A nanobody against a DUF1858 domain-containing protein: replacements at the interface, trial by trial

The most distinctive residue of this site is a cysteine, the second in a Cys-Ile-Ala-Cys stretch that lies in a loop between helical segments. The target is a DUF1858 domain-containing protein from Bacteria, and the binder is a nanobody, a single antibody domain that usually reaches its target through three variable loops, CDR1, CDR2 and CDR3. Every structure and every change in binding described here is computed by a model, not measured. Whether any of these designs really binds is unknown.

Target sequence: MISKDIEIEELVRTYPFSVKYLMEHGIRCIACGEPIWGTLEEAAKEKGFNAIAIDQFVSEMNQISQEEQKRKANESTHIQTDTLKL

Starting nanobody sequence: QVQLQESGGGLVQAGGSLRLSCTTSGLTESILFLSWFRQAPGEEREFVGAIFLADDFTDYADSVKGRFTISRDNAKNTFYLQMNSLKTEDTAVYYCAAYDFSGGKKRRGYRYWGQGTQVTVSS

Folding the sequences together gives this model.
Amino acid sequence: MISKDIEIEELVRTYPFSVKYLMEHGIRCIACGEPIWGTLEEAAKEKGFNAIAIDQFVSEMNQISQEEQKRKANESTHIQTDTLKL
Amino acid sequence: QVQLQESGGGLVQAGGSLRLSCTTSGLTESILFLSWFRQAPGEEREFVGAIFLADDFTDYADSVKGRFTISRDNAKNTFYLQMNSLKTEDTAVYYCAAYDFSGGKKRRGYRYWGQGTQVTVSS
């Protein structure tokens, strides 16, 4: 689960969709080809986002993560069912 | 084992274009980025741009933004650097590299590099 105090390095590793999401909202996750130091909140504040906007980003990214987890679970269940028919 | 091989370097006149290729093999799920770097004689290695393997989103150094474009052809296991409007200051050895996120903080980073390809821009 993503929180606003997650380290950017961990966010990128665990939730790779977040890189494009944040960069499209003007939050740079990468400098000189490496994940930046610091937390999501620190990076967003540096770009001028207030607490309300940061909470919205966290909420939206968690929704995306949950949707991906549901899709992966459904896909795995379908594949397992087809395999067991053999 | 991750392996990277650059090709397509050469001599080009200022204002010209050149496309570099990086052929990849052995990429694992822990590889997050494929990137281009360059190094001019007597300079430190400089980031040029990256492509994020999860969604093909690209990002570029300010010095090349608008002139250079990264793309992939997954069927060929190759990614490209299209260089347009070349300047003499773009003269460098260009490297492709893979960012590995495995093994925690001590082992993360650009662990895999190609041998480099020379790009020379003449005035």
């Amino acid at each position: 689960m993503i929180s606003k105090d997650i380290e950017i390095e961990e966010l990128v590793r665990t939730y790779p969709f977040s890189v494009k999401y944040l960069m499209e909202h003007g939050i740079r996750c990468i400098a000189c080809g490496e994940p930046i130091w610091g937390t999501l909140e620190e990076a967003a504040k540096e770009k001028g986002f207030n607490a309300i906007a940061i909470d919205q980003f966290v909420s939206e990214m968690n929704q995306i993560s949950q949707e991906e987890q549901k899709r992966k679970a459904n896909e795995s269940t379908h594949i397992q069912t087809d395999t067991l028919k053999l | 084992q991750v392996q990277l091989q650059e090709s397509g370097g050469g001599l080009v006149q200022a204002g010209g274009s050149l496309r570099l290729s990086c052929t990849t093999s052995g990429l694992t799920e822990s590889i997050l980025f494929l990137s281009w770097f360059r190094q001019a004689p007597g300079e430190e290695r400089e980031f040029v741009g990256a492509i994020f393997l999860a969604d093909d989103f690209t990002d570029y150094a300010d010095s090349v933004k608008g002139r250079f474009t990264i793309s992939r052809d997954n069927a060929k296991n190759t990614f490209y650097l299209q260089m347009n409007s070349l300047k003499t200051e773009d003269t460098a050895v260009y490297y492709c590299a893979a960012y590995d996120f495995s093994g925690g903080k001590k082992r993360r980073g650009y662990r895999y590099w190609g041998q480099g390809t020379q790009v020379t821009v003449s005035s």

Residues are numbered sequentially along each chain, so the nanobody numbers do not follow an antibody scheme. The cysteine is target Cys32. Around it, the loop residues Ile30, Gly33, Pro35 and Trp37 offer a mostly nonpolar surface, with Glu34 adding a negative charge. Beside the loop, target helices present Val12, Pro16, Phe17, Val19 and Met23, along with the charged Glu9, Arg13 and Lys20. A binder here therefore meets greasy patches edged with charge. The model finds no settled placement for the starting nanobody, so its contacts cannot be described. Each trial is compared with the incumbent, the best design so far.

Trial 1. The replacement is Phe52→Leu, in CDR2 of the nanobody. With no reliable pose for the starting design, what Phe52 touches is unknown. Predicted affinity increases, and Leu52 is carried forward. In the new model, Leu52 rests against target Val19. A plausible reading is that a compact, flexible aliphatic side chain suits this helical surface better than a rigid ring.

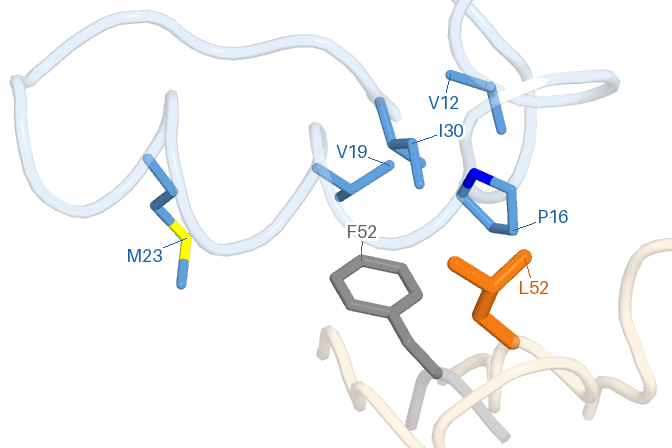
Phe52→Leu with target residues Val12, Pro16, Val19, Met23 and Ile30; the old side chain is gray, the new one orange and the target's residues blue. These views use one predicted model apiece and draw its polar contacts as dashes; the text goes by what most predictions agree on, which may be fewer bonds.

Trial 2. The replacement is Phe33→Arg, in CDR1. In the incumbent, Phe33 lies against target Ile30 and Pro35, both in the loop region. The variant is far inferior by the score, so Phe33 stays. The model no longer settles on a placement, and no contacts can be listed for Arg33. The probable reason is that a positively charged side chain is a poor substitute for an aromatic ring against nonpolar neighbors.

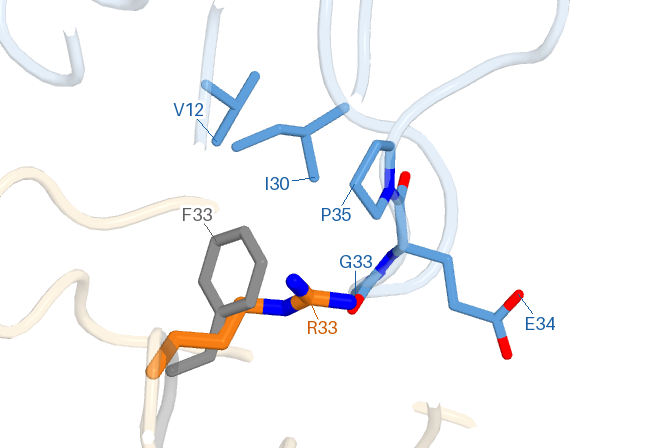
Phe33→Arg, with the variant laid onto the earlier design's pose, near target residues Val12, Ile30, Gly33, Glu34 and Pro35.

Trial 3. Two CDR2 replacements are made together, Leu52→Ile/Asp55→Ser. Leu52 sits against target Val19, while Asp55 only grazes Pro16 and Phe17 on the neighboring helical surface. The pair underperforms in silico, and neither change is kept. Ile52 still meets Val19 and adds Ile30, Ser55 retains a slight touch on Pro16, and the nanobody's Phe33 gains contact with Val12. The contacts do not explain the decline, and the pairing leaves open which replacement is responsible.

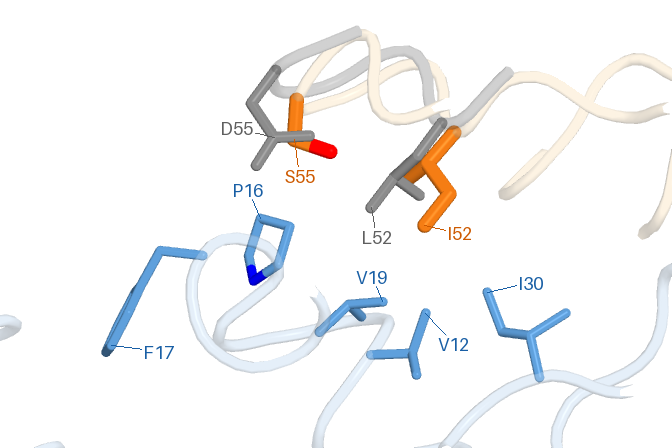
Leu52→Ile/Asp55→Ser with target residues Val12, Pro16, Phe17, Val19 and Ile30.

Trial 4. Position 52 is changed alone, by Leu52→Asn. The leucine being replaced has its contact with target Val19. The modelled interaction gets much weaker, and the incumbent keeps Leu52. No reliable pose remains from which to read contacts for Asn52. Since asparagine is close to leucine in size, the likely problem is polarity: an amide gains little beside a valine.

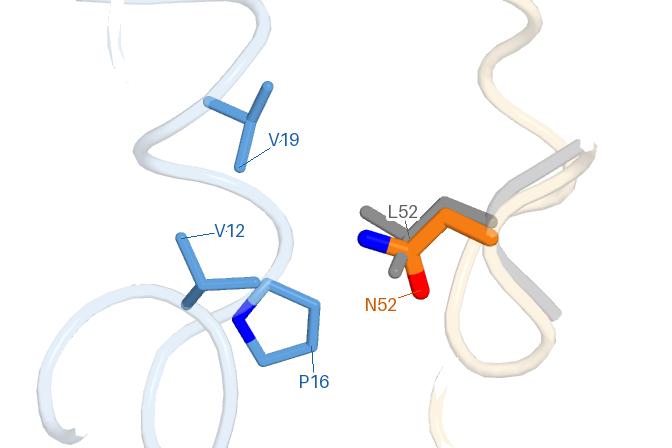
Leu52→Asn with target residues Val12, Pro16 and Val19.

Trial 5. This trial joins a CDR1 and a CDR3 replacement, Leu32→Asp/Phe101→Glu. Both original side chains lie against target Arg13. Predicted affinity drops steeply, and both originals are retained. The model again loses a dependable placement. Negative charges might have been expected to attract the arginine, but exchanging two hydrophobic side chains for two acids probably costs more than that attraction returns. The separate contributions cannot be told apart.

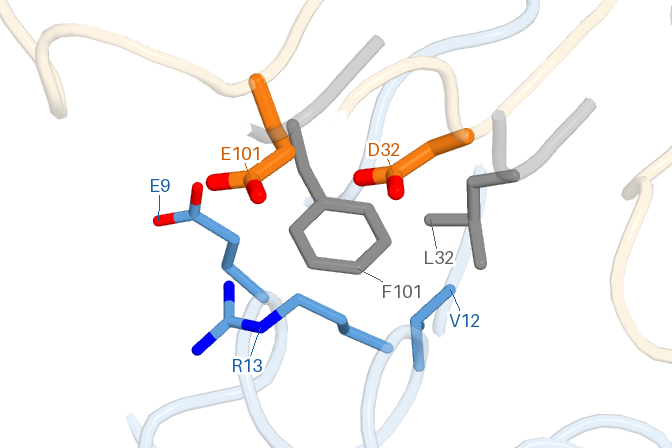
Leu32→Asp/Phe101→Glu with target residues Glu9, Val12 and Arg13.

Trial 6. The replacement is Asp55→Asn, in CDR2. Asp55 makes only slight contact with target Pro16 and Phe17. The variant outperforms the incumbent in silico, and Asn55 is carried forward. Its side chain now forms a hydrogen bond to the backbone of Pro16. Elsewhere, the nanobody's Phe33 gains contact with Gly33, while Leu52 gives up Val19 and now lies against Val12. The gain may come from removing a negative charge while keeping a side chain that can hydrogen bond.

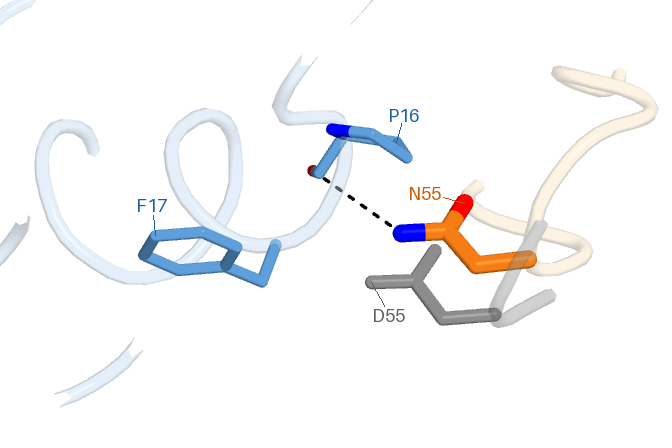
Asp55→Asn with target residues Pro16 and Phe17.

Trial 7. Two more CDR2 replacements are paired, Leu52→Val/Asp59→Glu. In the incumbent, Leu52 rests against target Val12 and Asp59 against Ile30. The pair is inferior by the score and is not adopted. Val52 is left with a faint touch on Ile30. Glu59, by contrast, reaches Ile30 and Ala31, and its side chain hydrogen bonds to the backbone of Cys32 and Gly33. Phe33, Tyr99 and Phe101 also gain contacts, while Phe57 loses Ile30. The shorter valine's lost grip on Val12 may matter, but the paired design cannot confirm it.

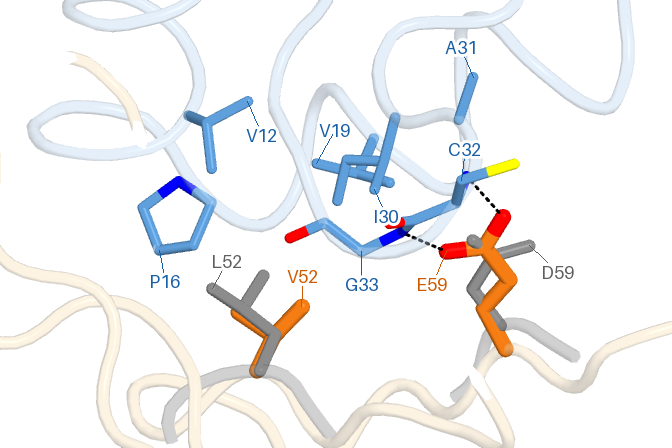
Leu52→Val/Asp59→Glu with target residues Val12, Pro16, Val19, Ile30, Ala31, Cys32 and Gly33.

Trial 8. The replacement is Tyr110→His, in CDR3. Tyr110 lies against target Gly33, and its side chain hydrogen bonds to that glycine's backbone. Predicted affinity decreases, so Tyr110 remains. His110 still contacts Gly33 but no longer makes the hydrogen bond. That loss is a possible reason for the decline, though a single variant does not show that the bond itself is essential.

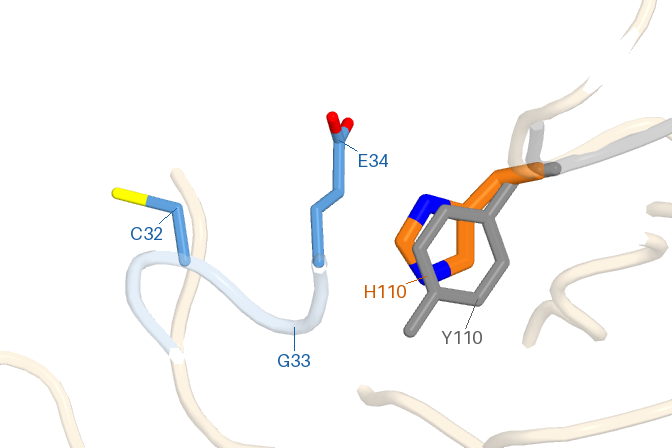
Tyr110→His with target residues Cys32, Gly33 and Glu34.

Trial 9. Two neighboring CDR3 lysines are changed together, Lys105→Pro/Lys106→Gly. Lys105 brushes target Glu7 and Trp37, and Lys106 has no steady contact. The modelled interaction gets weaker, and both lysines stay. Neither Pro105 nor Gly106 keeps a steady contact with the target. Removing two positive charges close to an acidic residue may account for the loss, but the two positions are not tested separately.

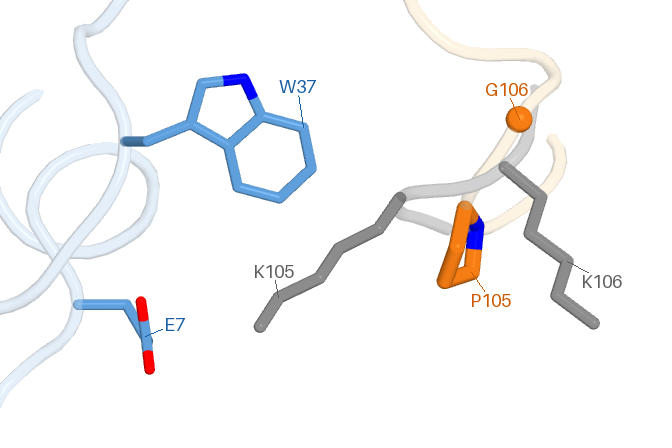
Lys105→Pro/Lys106→Gly with target residues Glu7 and Trp37.

Trial 10. Position 52 is changed alone once more, by Leu52→Tyr. The incumbent's leucine lies against target Val12. The variant underperforms in silico by a wide margin, and Leu52 holds its place. The model offers no trustworthy placement of the new side chain. Tyrosine is larger and more rigid than leucine, and its bulk probably does not suit this part of the helical surface.

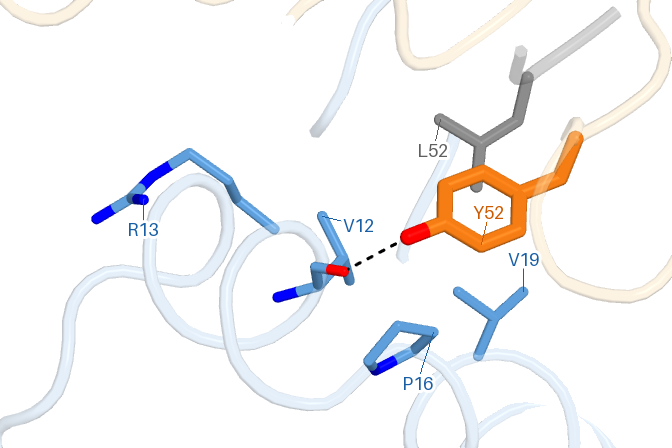
Leu52→Tyr with target residues Val12, Arg13, Pro16 and Val19.

Trial 11. The replacement is Phe57→Ile, in CDR2. Phe57 spans target Val19, Met23 and Ile30, linking the helix to the loop. Predicted affinity falls, and Phe57 stays. Ile57 keeps Val19 and gains Lys20 but gives up Met23 and Ile30, while Asp59 gains a side-chain hydrogen bond to the backbone of Cys32. The smaller isoleucine probably cannot cover as much nonpolar surface as the phenyl ring.

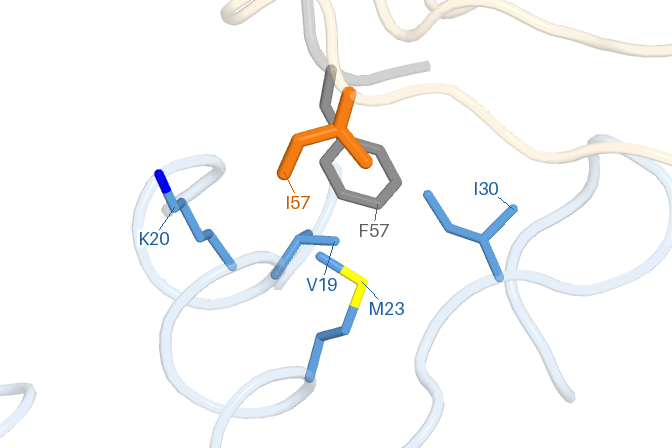
Phe57→Ile with target residues Val19, Lys20, Met23 and Ile30.

Trial 12. Two CDR2 replacements enlarge the loop's side chains, Asn55→Phe/Phe57→Trp. Asn55 hydrogen bonds through its side chain to the backbone of target Pro16, and Phe57 covers Val19, Met23 and Ile30. The double variant is inferior by the score and is set aside. Phe55 now meets Pro16, Phe17 and Lys20. Trp57 keeps Val19 and Ile30 but not Met23, and Leu52 gains Pro16. The added contact does not bring a predicted gain; crowding from the extra bulk is one possible reason, shared between the two positions.

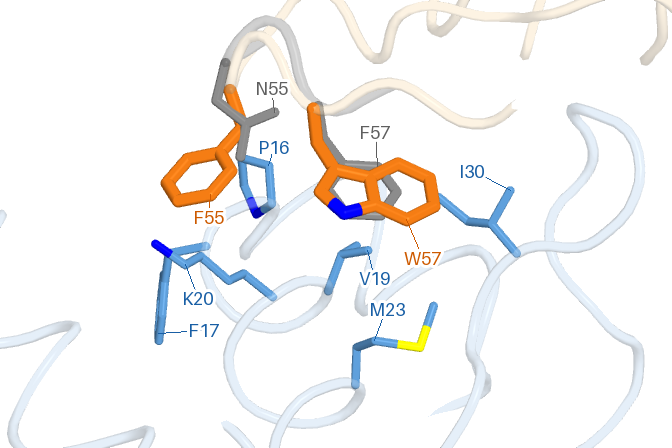
Asn55→Phe/Phe57→Trp with target residues Pro16, Phe17, Val19, Lys20, Met23 and Ile30.

Trial 13. The CDR1 phenylalanine is changed again, by Phe33→Asp. It lies against target Ile30, Gly33 and Pro35. The modelled interaction weakens severely, and Phe33 is retained. Asp33 makes only marginal contact with Gly33. Leu32 trades Arg13 for Pro35, Tyr110 gains Glu34, Leu52 loses Val12 and Phe57 loses Ile30. A small, negatively charged side chain most likely cannot replace the nonpolar surface of the ring.

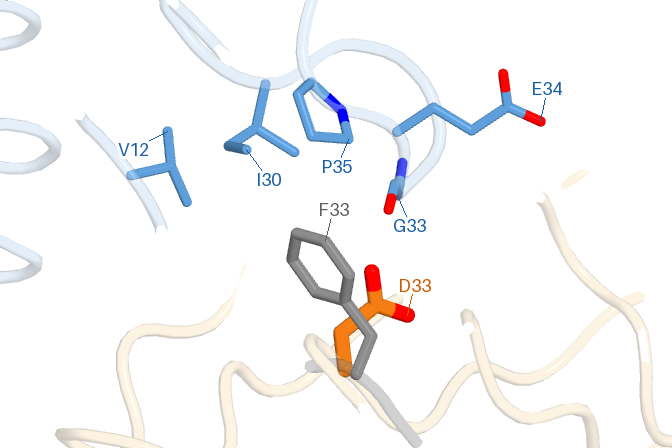
Phe33→Asp with target residues Val12, Ile30, Gly33, Glu34 and Pro35.

Trial 14. A CDR1 and a CDR2 replacement are combined, Leu32→Gly/Asn55→Val. Leu32 lies against target Val12 and Arg13, and the Asn55 side chain hydrogen bonds to the backbone of Pro16. The pair is superior by the score, and both changes are carried forward. Gly32 has no steady target contact, whereas Val55 rests against Pro16. Leu52 also gains Val19, and Tyr110 gains Glu34. A small hydrophobic side chain beside a proline is a reasonable match, but the benefit cannot be assigned to either replacement.

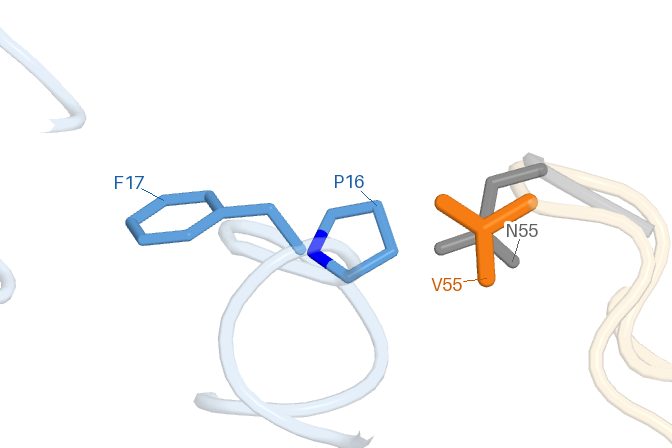
Asn55→Val with target residues Pro16 and Phe17.

Trial 15. Two CDR3 replacements come together, Gly103→Ser/Tyr110→Asn. Gly103 has no steady contact with the target. Tyr110 touches Gly33 and Glu34 and hydrogen bonds through its side chain to the backbone of Gly33. Predicted affinity increases, and both changes join the incumbent. Neither Ser103 nor Asn110 steadily contacts the target. Instead, the whole pose shifts: Phe57 gains Lys20, Tyr99 both touches and hydrogen bonds to Glu9, and the framework residue Phe47 loses Gly33. The new residues' own contacts do not explain the gain; the shift may contribute.

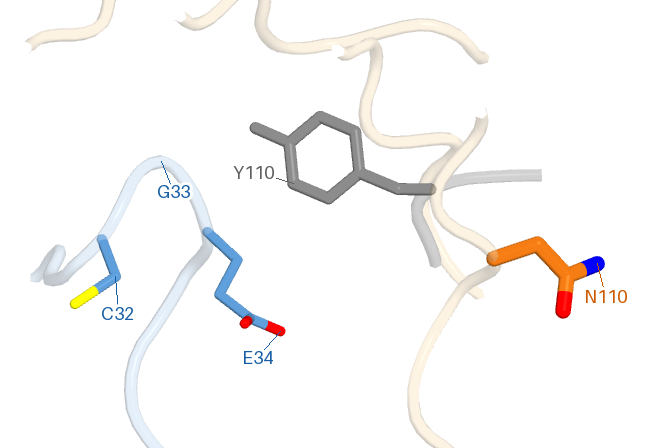
Tyr110→Asn with target residues Cys32, Gly33 and Glu34.

Trial 16. Two further CDR3 replacements are paired, Phe101→Thr/Arg107→Lys. Phe101 covers target Glu9, Val12, Arg13 and Pro35, while Arg107 lightly touches Glu9 and Trp37. The variant is far inferior by the score, and both original residues stay. Thr101 keeps Glu9 and Arg13 but loses Val12 and Pro35. Lys107 retains only a slight contact with Glu9. The loss of aromatic surface at position 101 is a likely contributor, although the pair does not isolate it.

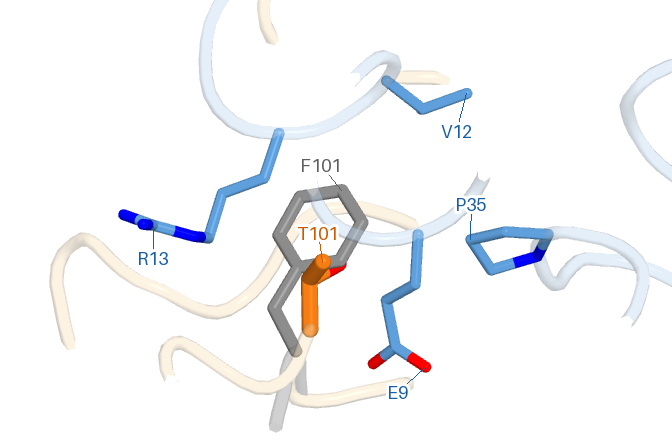
Phe101→Thr with target residues Glu9, Val12, Arg13 and Pro35.

Trial 17. The next pair spans CDR2 and CDR3, Val55→Tyr/Tyr99→Phe. Val55 rests against target Pro16. Tyr99 touches Glu9, Glu34 and Pro35 and also hydrogen bonds to Glu9. The pair underperforms in silico, and the incumbent is unchanged. Tyr55 reaches Pro16, Phe17 and Lys20, but Phe99 keeps only Glu34 and Pro35. Arg111 gains contact with Glu34, and the backbone of Lys106 loses a hydrogen bond to Glu7. Phenylalanine lacks tyrosine's hydroxyl, so the missing bond to Glu9 may contribute; the larger residue at 55 could matter too.

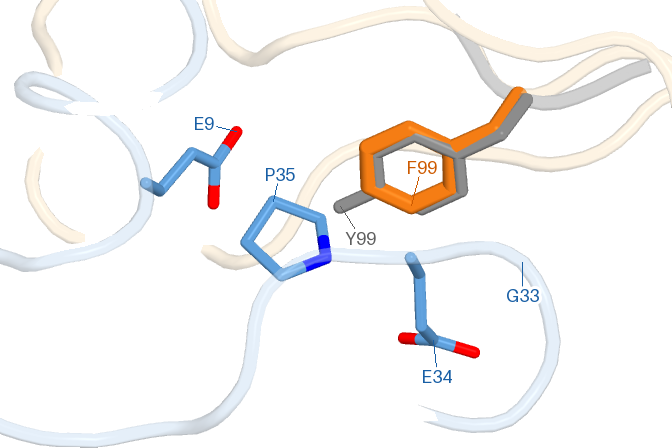
Tyr99→Phe with target residues Glu9, Gly33, Glu34 and Pro35.

Trial 18. The replacement is Gly109→Val, in CDR3. Gly109 makes only slight contact with target Glu9. Predicted affinity is essentially unchanged, and Gly109 is kept. Val109 has no steady target contact. Around it, Lys105 gains a backbone hydrogen bond to Glu9, a salt bridge with Glu34 and a side-chain hydrogen bond to the backbone of Pro35. In return, Tyr99 no longer lies against Glu9, and the backbone hydrogen bonds from Ser102 to Glu9 and from Lys106 to Glu7 disappear. These gains and losses may roughly offset each other.

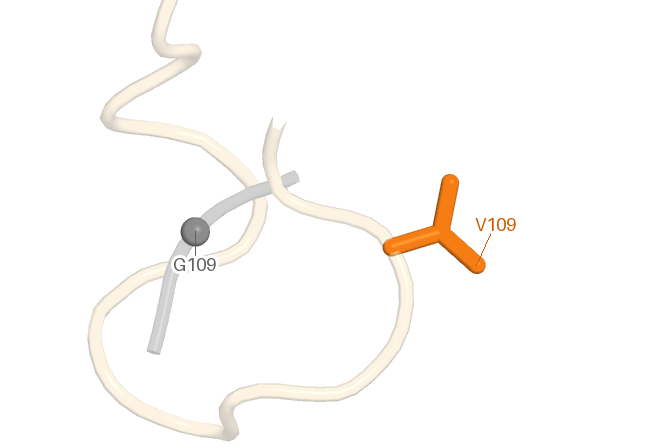
Gly109→Val, with the old binder laid onto the new pose; no target residue is close enough to be drawn.

The best design is therefore the one reached in trial 15. It carries Gly32, Leu52, Val55, Ser103 and Asn110, and its predicted affinity is far higher than that of the starting nanobody.

Final nanobody sequence: QVQLQESGGGLVQAGGSLRLSCTTSGLTESIGFLSWFRQAPGEEREFVGAILLAVDFTDYADSVKGRFTISRDNAKNTFYLQMNSLKTEDTAVYYCAAYDFSSGKKRRGNRYWGQGTQVTVSS

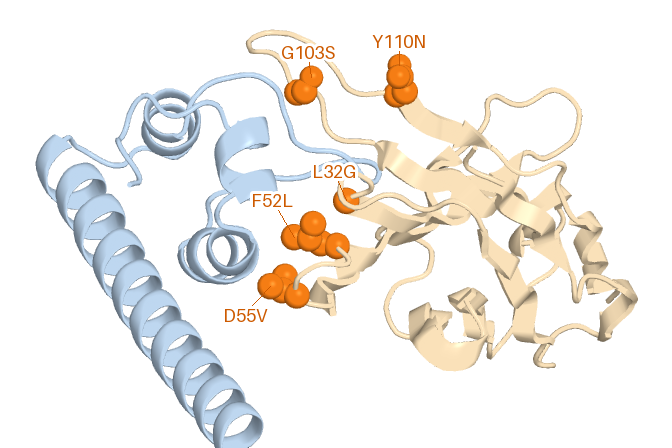
The whole final complex, with the target in pale blue, the binder in pale orange, and the side chains that differ from the start as orange spheres.

What this target wants from a binder, as far as the predictions go, is a hydrophobic core with polar and positively charged groups around it. Phe33 is central to that core, touching target Val12, Ile30, Gly33, Glu34 and Pro35 in the final model. Both charged replacements tested there, each alone, bring large predicted losses. Position 52 favors leucine, which meets Val12 and Val19. Asparagine and tyrosine fare much worse there on their own, while isoleucine and valine appear only in losing pairs. Phe57 is favored for its reach across Val19, Lys20, Met23 and Ile30: isoleucine is worse alone, and tryptophan is worse in a pair.

Position 55, beside Pro16, seems to favor a modest, uncharged side chain. Asparagine improves on aspartate by itself, and valine is part of a further gain. Serine, phenylalanine and tyrosine all occur in weaker pairs, so size alone does not settle the matter.

In CDR3, the predictions favor an aromatic Phe101 against Val12, Arg13 and Pro35, and a tyrosine at 99 that can hydrogen bond to Glu9, though the evidence at both positions comes from paired replacements. Arg108 and Arg111 form salt bridges with the target's acidic residues in the final model; neither is tested, but keeping their positive charge is sensible. Lys105 and Lys106 also look worth keeping as a pair. Position 110 is less clear: histidine is worse than tyrosine, yet asparagine belongs to a winning pair without touching the target.

The things to avoid are charge at position 33, polar or bulky replacements for Leu52, and loss of the aromatic side chain at 101. Added contact is not a reliable guide by itself, since several variants touch more of the target and are still predicted to bind less well.